Engineer: The target is a Streptomyces serine/threonine protein kinase.

Target sequence: MAKGDVPSAFLGSWSTTISNASGNNTRSLVIKQGRIGDDVLILVADGPTASGSYHCVFTAPLDAVSSDGGRLKLGPSTVTSGVPMSSCAPGSTSTLTLEGDDALRRVNSEDGEGLTYTR

Starting minibinder sequence: MSRRKVRYNENLSEEELLEIIKEKFKENGMKVEEGENPREIRISSEGDIYDKLMPLEDEGKIIILIID

The predicted pose of the binder on its target:
């Protein structure tokens, strides 16, 4: 049976909500099995804009897996869908780190900003 | 420190953009840097900057980018 490179503890659906001056912004993150080089992250971002709302879908490839299996490095993302597309921009490389069984920390490698997702 | 990336509306003249940068961003203590792509700028400040950017987006002058 062929196996992927993503440790099983990462797989599945994760989410968080960001509350700011615009209101509530949701992030829904799916990690699927794949090998190094495959798109393994799908992020759906929703929230308000000044005149309406945004809906962005991003994908990112797997670049590396740590030797202990607790950290993934992801390559730059691609905007695969956007409404409006003009609101959506791809991100730089990032890391995913498991924080126990139910928390996933994603950190942008360029600026060090991050979010913690839960399931 | 809050950081956001915005893309300015392509209907803005260069003069209008420079006026926004000066009056709305720099005079309010925000740091403005060129972005990675044409028509993009990075804005940073110590405080929450979203409430200062939303009126410009509502007026159709900028788009606040949702960055993965």
């Amino acid at each position: 049976m062929a196996k992927g490179d993503v440790p099983s503890a990462f797989l599945g659906s994760w989410s968080t909500t960001i509350s700011n001056a615009s209101g509530n912004n949701t992030r829904s993150l799916v990690i699927k099995q794949g090998r190094i080089g495959d798109d393994v992250l799908i992020l759906v971002a929703d929230g308000p804009t000044a005149s309406g709302s945004y809906h962005c879908v991003f994908t990112a490839p797997l670049d590396a897996v740590s030797s202990d299996g607790g950290r993934l490095k992801l390559g730059p993302s691609t905007v695969t869908s956007g409404v409006p597309m003009s609101s959506c921009a791809p991100g730089s490389t990032s890391t995913l780190t498991l924080e126990g069984d139910d928390a996933l920390r994603r950190v942008n490698s360029e600026d060090g900003e991050g979010l913690t997702y839960t399931r | 420190m809050s950081r956001r990336k915005v893309r300015y509306n392509e209907n803005l003249s260069e003069e209008e953009l420079l006026e926004i940068i000066k009056e709305k961003f720099k005079e309010n203590g925000m740091k403005v840097e060129e972005g990675e792509n044409p028509r993009e700028i990075r804005i940073s400040s110590e405080g929450d900057i979203y409430d200062k950017l939303m009126p410009l987006e509502d007026e159709g002058k900028i788009i606040i980018l949702i960055i993965d």

Analyst: Every structure and every change in binding discussed here is predicted rather than measured.

Engineer: The first variant is I64→M in the binder's fourth strand, where isoleucine only grazes target S87. What happens?

Analyst: The edit is predicted to be tolerated, with no real change, so I64 stays. Methionine also just grazes S87, which suggests this side chain contributes little to the interface.

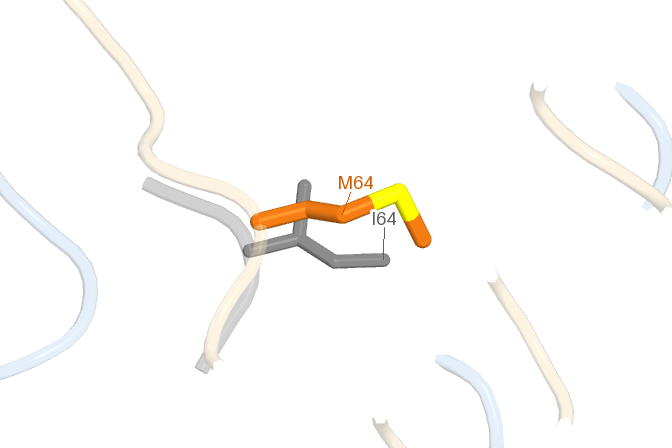
I64→M, with the old side chain gray and the new one orange; target residues, blue in close-ups, are too distant to appear here. The close-ups each come from a single predicted structure, whose polar contacts are dashed; the text counts only contacts that most of the models share.

Engineer: What about I66→L with D68→S in the binder's tail? I66 lies against target Y54 and C56 and pairs its backbone with S87 and A89. D68 contacts target F58, hydrogen-bonds to S77 and A89, and forms a salt bridge with R106.

Analyst: The calculation disfavors the pair, and it is dropped. No reliable bound arrangement emerges, so contacts cannot explain the result.

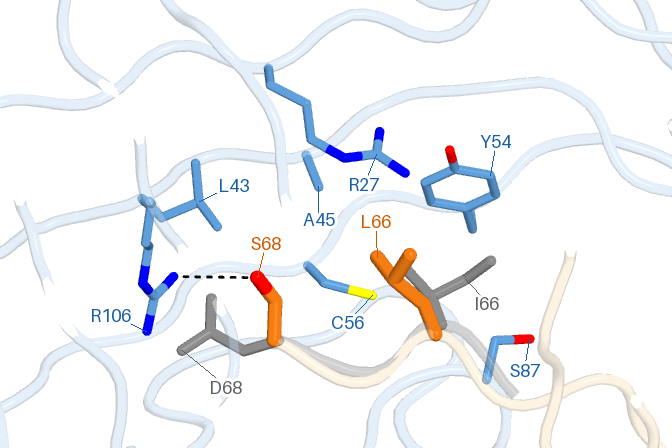
I66→L and D68→S, with target residues including L43, Y54, C56 and R106.

Engineer: And D68→S alone, replacing that salt-bridging aspartate?

Analyst: That is predicted to stabilize the complex and becomes the best design so far. Serine gives up target S77 and A89, rests against L43 and F58, and hydrogen-bonds to R106 through both backbone and side chain. A small neutral residue probably suits this partly hydrophobic spot better than a carboxylate.

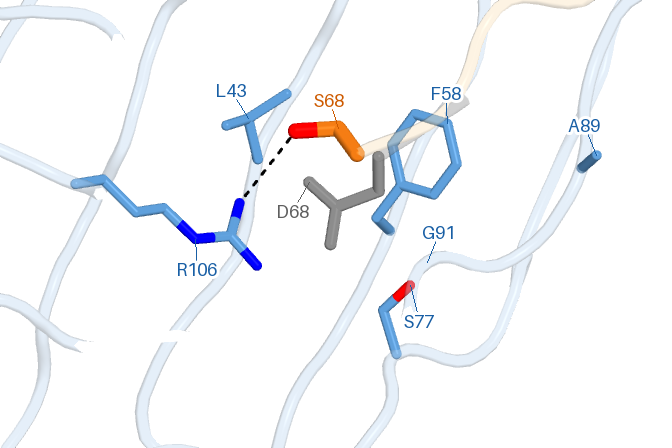
D68→S among target L43, F58, S77, A89 and R106.

Engineer: On that design, consider R3→V in the first strand and I67→S in the tail. R3 has a salt bridge with target E113, while I67 skims target F58, A89, P90 and G91.

Analyst: The calculation favors them, and both carry forward. V3 hardly reaches the target, but S67 sits against target A89 and hydrogen-bonds to the P90 backbone. That bond may outweigh the lost salt bridge, though neither edit is isolated.

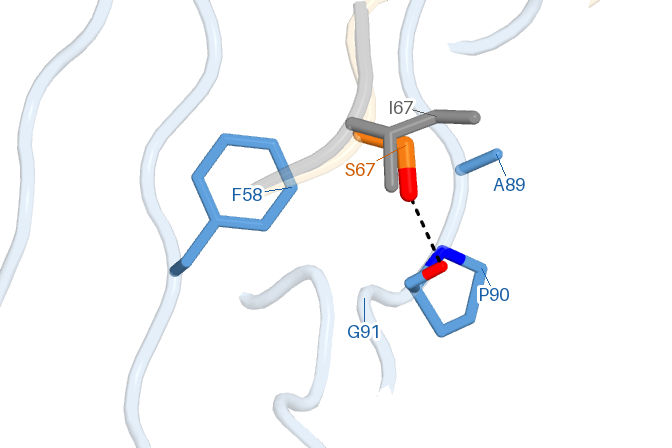
I67→S beside target F58, A89, P90 and G91.

Engineer: How do V3→E and I66→K fare? V3 is just within reach of target D111 and E113, and I66 now touches target Y54, C56 and F58.

Analyst: They are predicted to be damaging, so neither stays. E3 brings negative charge near two target acids, and K66 keeps the backbone pairing but loses F58. Repulsion and a charge in a hydrophobic patch are both plausible costs.

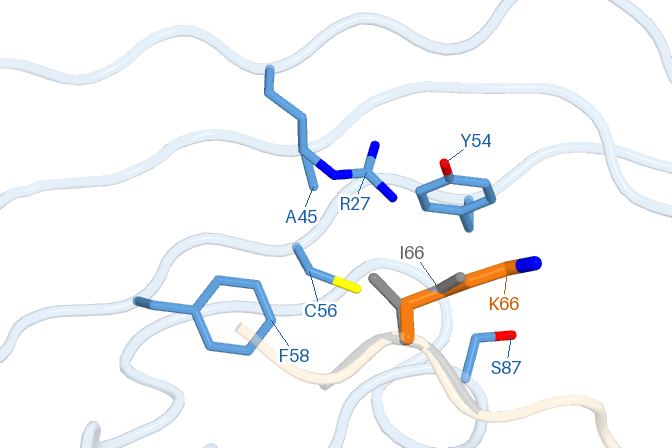
I66→K with target residues including Y54, C56 and F58.

Engineer: Take D58→G in the binder's second helix and L65→V in its tail. D58 rests on target A50, and L65 on target A89.

Analyst: This variant is disfavored by the calculation and set aside. Glycine nearly loses A50, and although valine still meets A89, binder S67 no longer does. Thinner packing may be responsible, as may glycine's tendency to loosen helices.

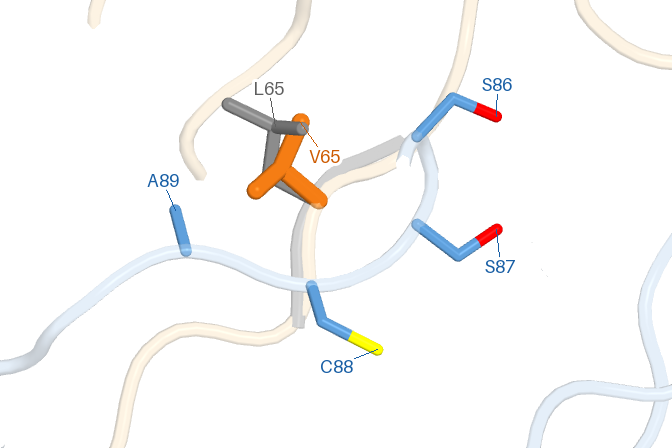
L65→V near target S86, S87, C88 and A89.

Engineer: What does S2→H do in the first strand, where serine scarcely reaches target E113?

Analyst: It is predicted to be advantageous and joins the best design so far. Histidine lies against E113 and hydrogen-bonds to it, probably because the longer side chain spans a gap that serine cannot.

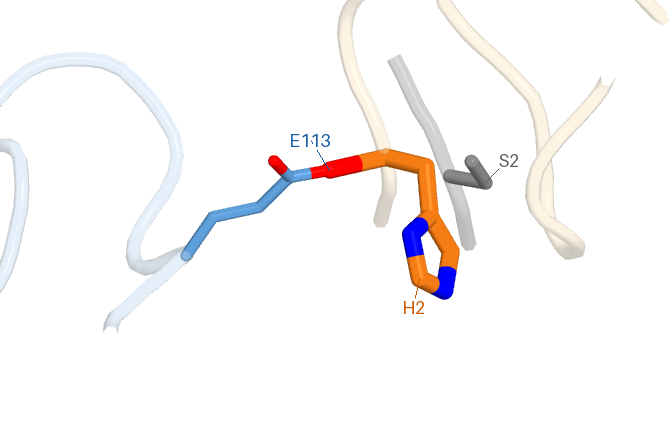
S2→H next to target E113.

Engineer: Next are D58→K and, in the fourth strand, I63→Q. The old residues contact target A50 and S86, respectively.

Analyst: Together they are predicted to stabilize the complex, and both are kept. K58 still touches A50, while Q63 keeps the S86 contact and adds hydrogen bonds to target S86 and S87. Binder K5 also gains a bond to the target's P90 backbone. An amide seems well suited to two serines, but the credit cannot be divided.

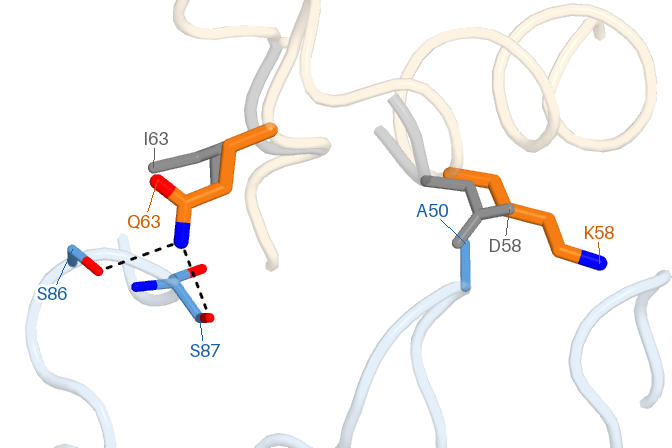
I63→Q and D58→K with target A50, S86 and S87.

Engineer: Suppose the tail takes I66→M and S67→E. I66 covers target Y54, C56 and F58, and S67 touches A89 and bonds to P90.

Analyst: The calculation disfavors that, so the tail stays as it is. Of those three hydrophobic partners methionine keeps only Y54, and glutamate loses the P90 bond. Binder K5 also loses its links to target P90 and E110. Either edit could be spoiling the fit.

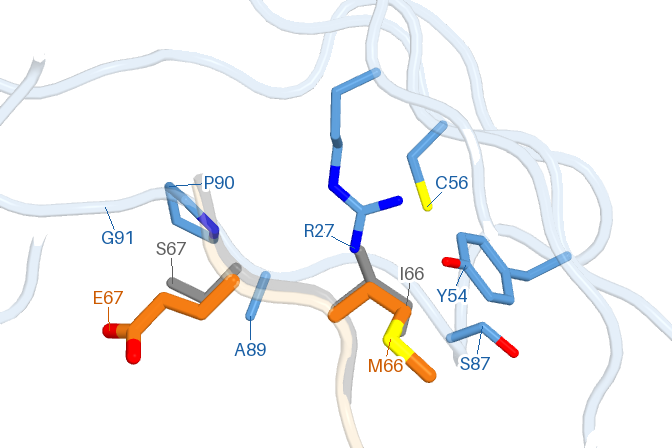
I66→M and S67→E with target residues including Y54, C56, A89 and P90.

Engineer: What about V3→K with Y50→W in the second helix? V3 now rests on target D111. Y50 lies across target N20, A21 and S22, hydrogen-bonding to S22.

Analyst: The pair is predicted to be severely damaging and is rejected. K3 only brushes target E110 and D111. Tryptophan keeps N20 and S22, but both it and binder D51 lose target A21, and binder I66 loses F58. The larger ring may shift how the binder sits, though the lysine could contribute.

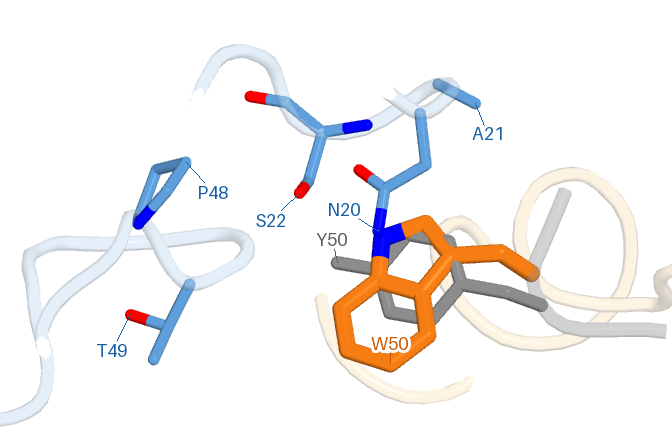
Y50→W beside target N20, A21, S22, P48 and T49.

Engineer: And M1→K at the binder's N terminus? The methionine's backbone hydrogen-bonds to target E113.

Analyst: The calculation strongly disfavors it, so M1 stays. Lysine loses that bond and forms no salt bridge with the nearby acids. Binder H2 also comes away from E113, and D51 from target A21. Why a side-chain swap costs so much is unclear, as the original contact uses the backbone.

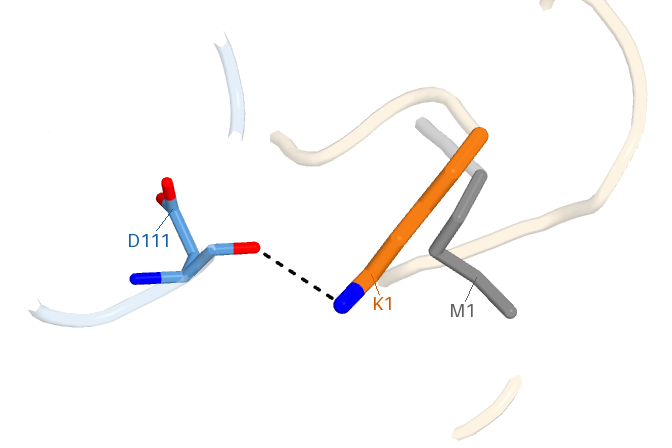
M1→K near target D111, with the old binder laid onto the new pose.

Engineer: Now R7→K in the first strand and E57→L in the second helix. R7 hydrogen-bonds to the target backbone at S86, and E57 does so at A50, which it also lies against.

Analyst: These are predicted to destabilize the complex greatly, and neither is kept. K7 has no lasting target contact, L57 barely reaches A50, and binder M54 and K58 lose A50 too. Leucine's side chain cannot hydrogen-bond and lysine lacks arginine's reach, so two anchors probably go at once.

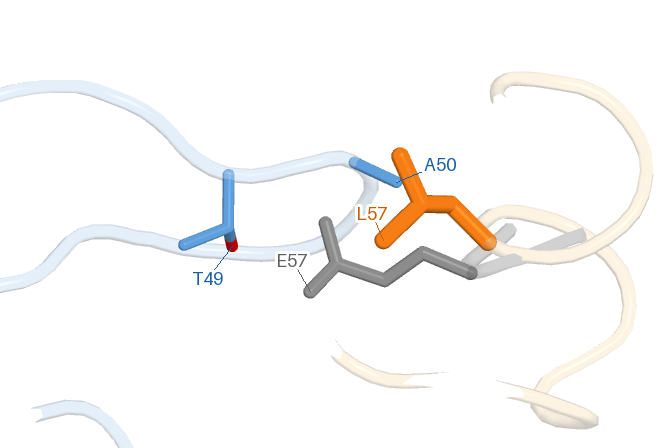
E57→L beside target T49 and A50.

Engineer: What follows from S67→K and S68→D? S67 bonds to target P90, while S68 contacts target L43, F58 and R106.

Analyst: The variant is disfavored by the calculation, and both serines remain. K67 forms salt bridges with target D111 and E113, and D68 regains one with R106. However, the P90 bond and L43 contact vanish, as do binder K5's links to P90 and E110. The new charge pairs apparently do not repay those losses, consistent with the earlier preference for serine at 68.

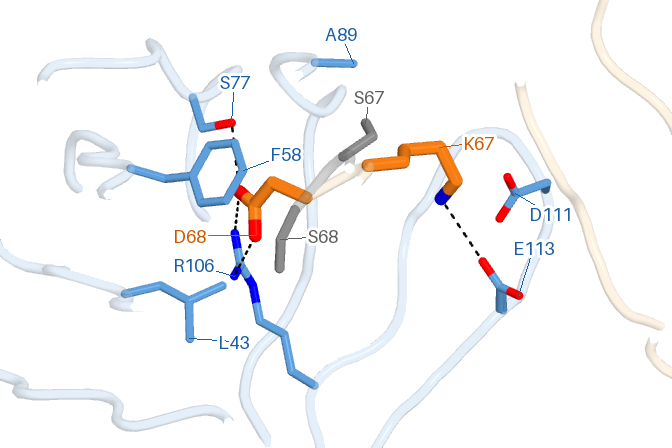
S68→D and S67→K with target residues including F58, R106, D111 and E113.

Engineer: How about I66→N and S67→M, replacing the residues on the target's hydrophobic patch and its P90 backbone?

Analyst: That combination is predicted to be damaging and is discarded. Asparagine adds a bond to the target's S87 backbone but loses C56 and F58, and methionine makes only glancing contacts. The likely trouble is a polar group where packing is needed and a nonpolar one where a hydrogen bond is available.

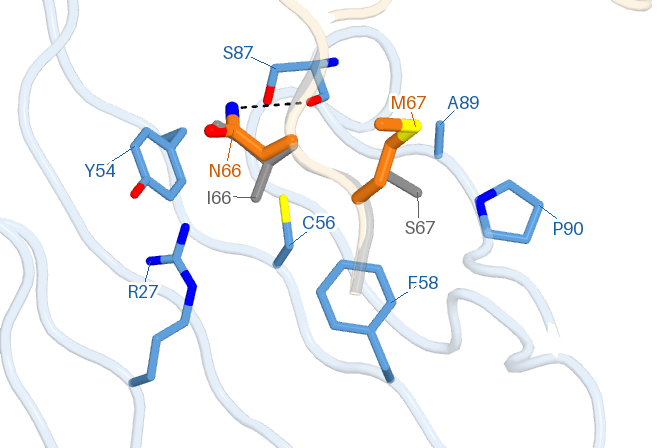
I66→N and S67→M with target residues including Y54, C56, F58, S87 and P90.

Engineer: And I66→V by itself, against the same target Y54, C56 and F58?

Analyst: The calculation is about indifferent, so I66 stays. Valine keeps all three contacts and the backbone pairing with target S87 and A89. Like isoleucine it is hydrophobic and beta-branched, which probably suits both the patch and an extended backbone.

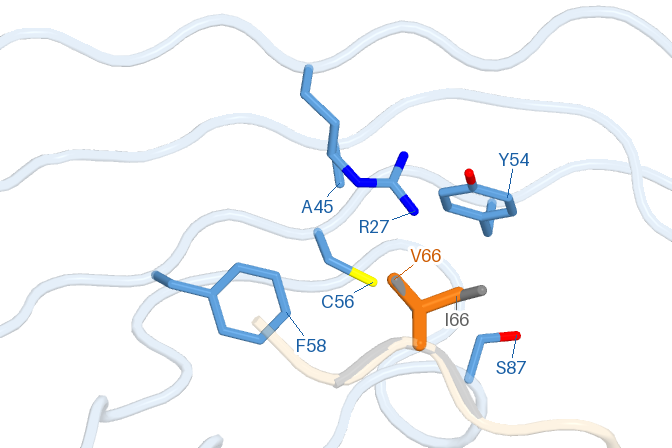
I66→V with target residues including Y54, C56, F58 and S87.

Engineer: Consider R42→Y in the third strand with Y50→L. R42 has a salt bridge with target E110, and Y50 covers target N20, A21 and S22.

Analyst: They are predicted to be tolerated without gain, leaving the best design so far unchanged. Y42 has no stable target contact. L50 keeps N20 and A21 but loses S22, which binder M54 now touches. Neither the salt bridge nor the tyrosine's hydrogen bond appears essential, though new contacts may compensate.

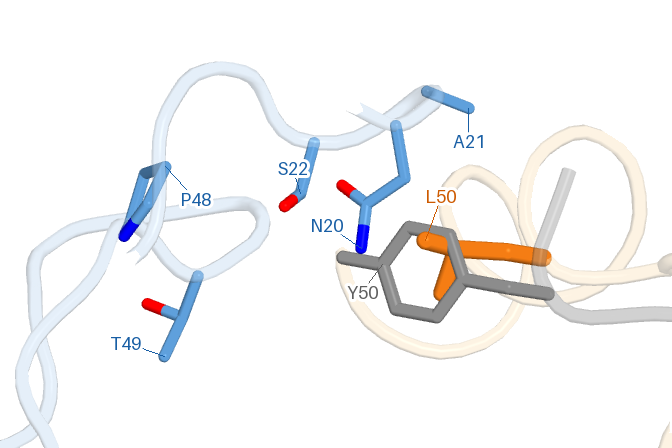
Y50→L beside target N20, A21, S22, P48 and T49.

Engineer: What of E57→Y and S68→Y? E57 bonds to the target's A50 backbone, and S68 sits by target L43, F58 and R106.

Analyst: A large destabilization is predicted, so both are dropped. Y57 touches target T49 and A50 without the hydrogen bond. Y68 reaches target R27 and L115 but loses the side-chain bond to R106, and binder Q63 loses its bond to S87. The added bulk may disturb polar contacts that matter more than the extra packing.

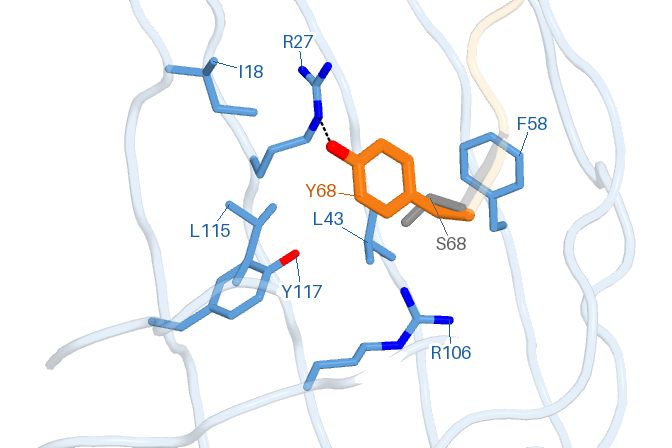
S68→Y among target residues including R27, L43, F58, R106 and L115.

Engineer: How do V3→R and L65→N compare? V3 contacts target D111, and L65 contacts target A89.

Analyst: They are heavily disfavored by the calculation and not adopted. Both new residues keep those contacts, yet binder K5 loses its salt bridge, and R7 and E57 lose their bonds to the target backbone. The local contacts do not explain this wider loosening.

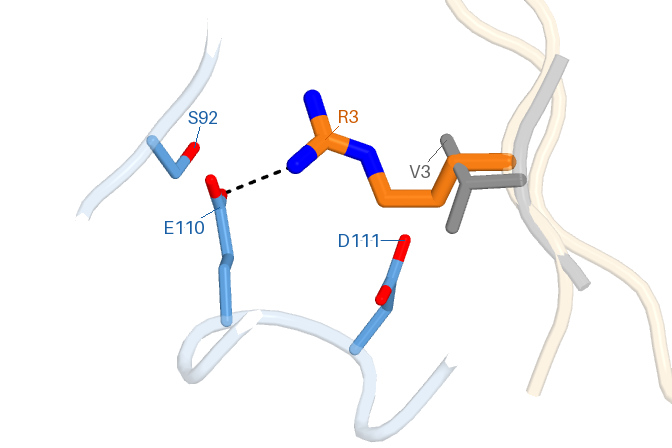
V3→R near target S92, E110 and D111.

Engineer: And H2→E with Q63→K? H2 rests on target E113, and Q63 hydrogen-bonds to target S86 and S87.

Analyst: This pair is predicted to be highly damaging, so neither stays. E2 loses contact with the target, plausibly repelled by E113. K63 still touches S86 but makes neither hydrogen bond, and binder K5 and R7 lose their bonds as well. Either edit could drive the loss.

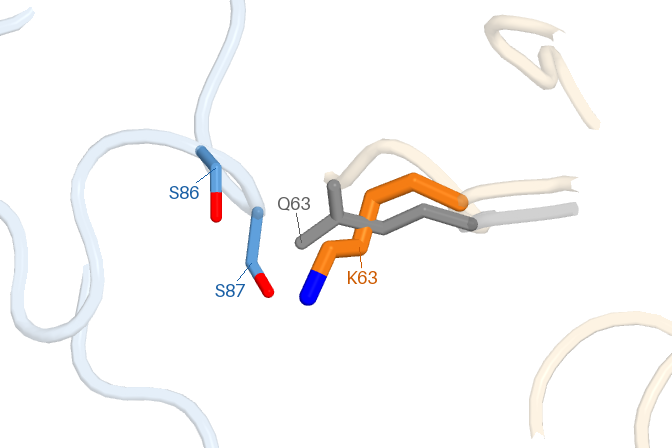
Q63→K beside target S86 and S87.

Engineer: Which design comes out best overall?

Analyst: The one carrying S2→H, R3→V, D58→K, I63→Q, I67→S and D68→S. The calculation strongly favors it over the start, and its interface is predicted with confidence.

Its sequence: MHVRKVRYNENLSEEELLEIIKEKFKENGMKVEEGENPREIRISSEGDIYDKLMPLEKEGKIQILISS

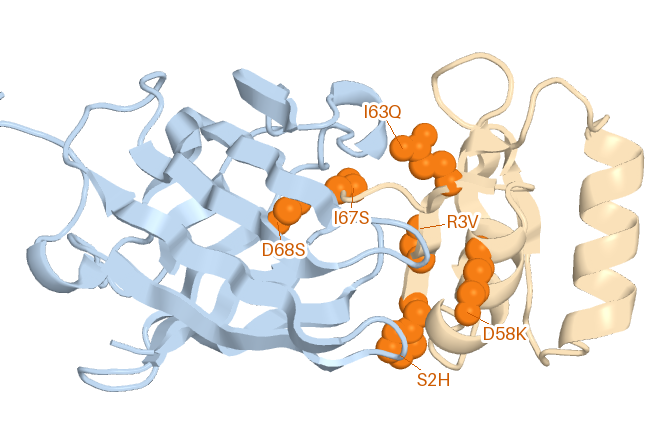
The whole final complex, with the target pale blue, the binder pale orange and side chains that differ from the start as orange spheres.

Engineer: So what does this target want from a binder?

Analyst: The predictions favor a tail that pairs its backbone with target S87 and A89, with isoleucine or valine at binder position 66 against target Y54, C56 and F58. Around it they favor leucine at 65 and small hydrogen-bonding serines at 67 and 68, facing target P90 and R106. Of those three, only position 68 has support from a single edit.

Near target E113, the predictions favor methionine at binder position 1 and histidine at 2. Paired edits also point to valine at 3, glutamine at 63 for target S86 and S87, and R7 and E57 as hydrogen-bonding anchors on the target backbone. Binder position 50 appears to accept tyrosine or leucine against target N20 and A21.

The disfavored variants suggest avoiding acids at binder positions 2 and 3, polar or long flexible residues at 66, tryptophan at 50 and tyrosine at 68. Nor do the predictions reward simply adding positive charge near target D111 and E113. They favor side chains that fit closely and preserve the surrounding hydrogen bonds.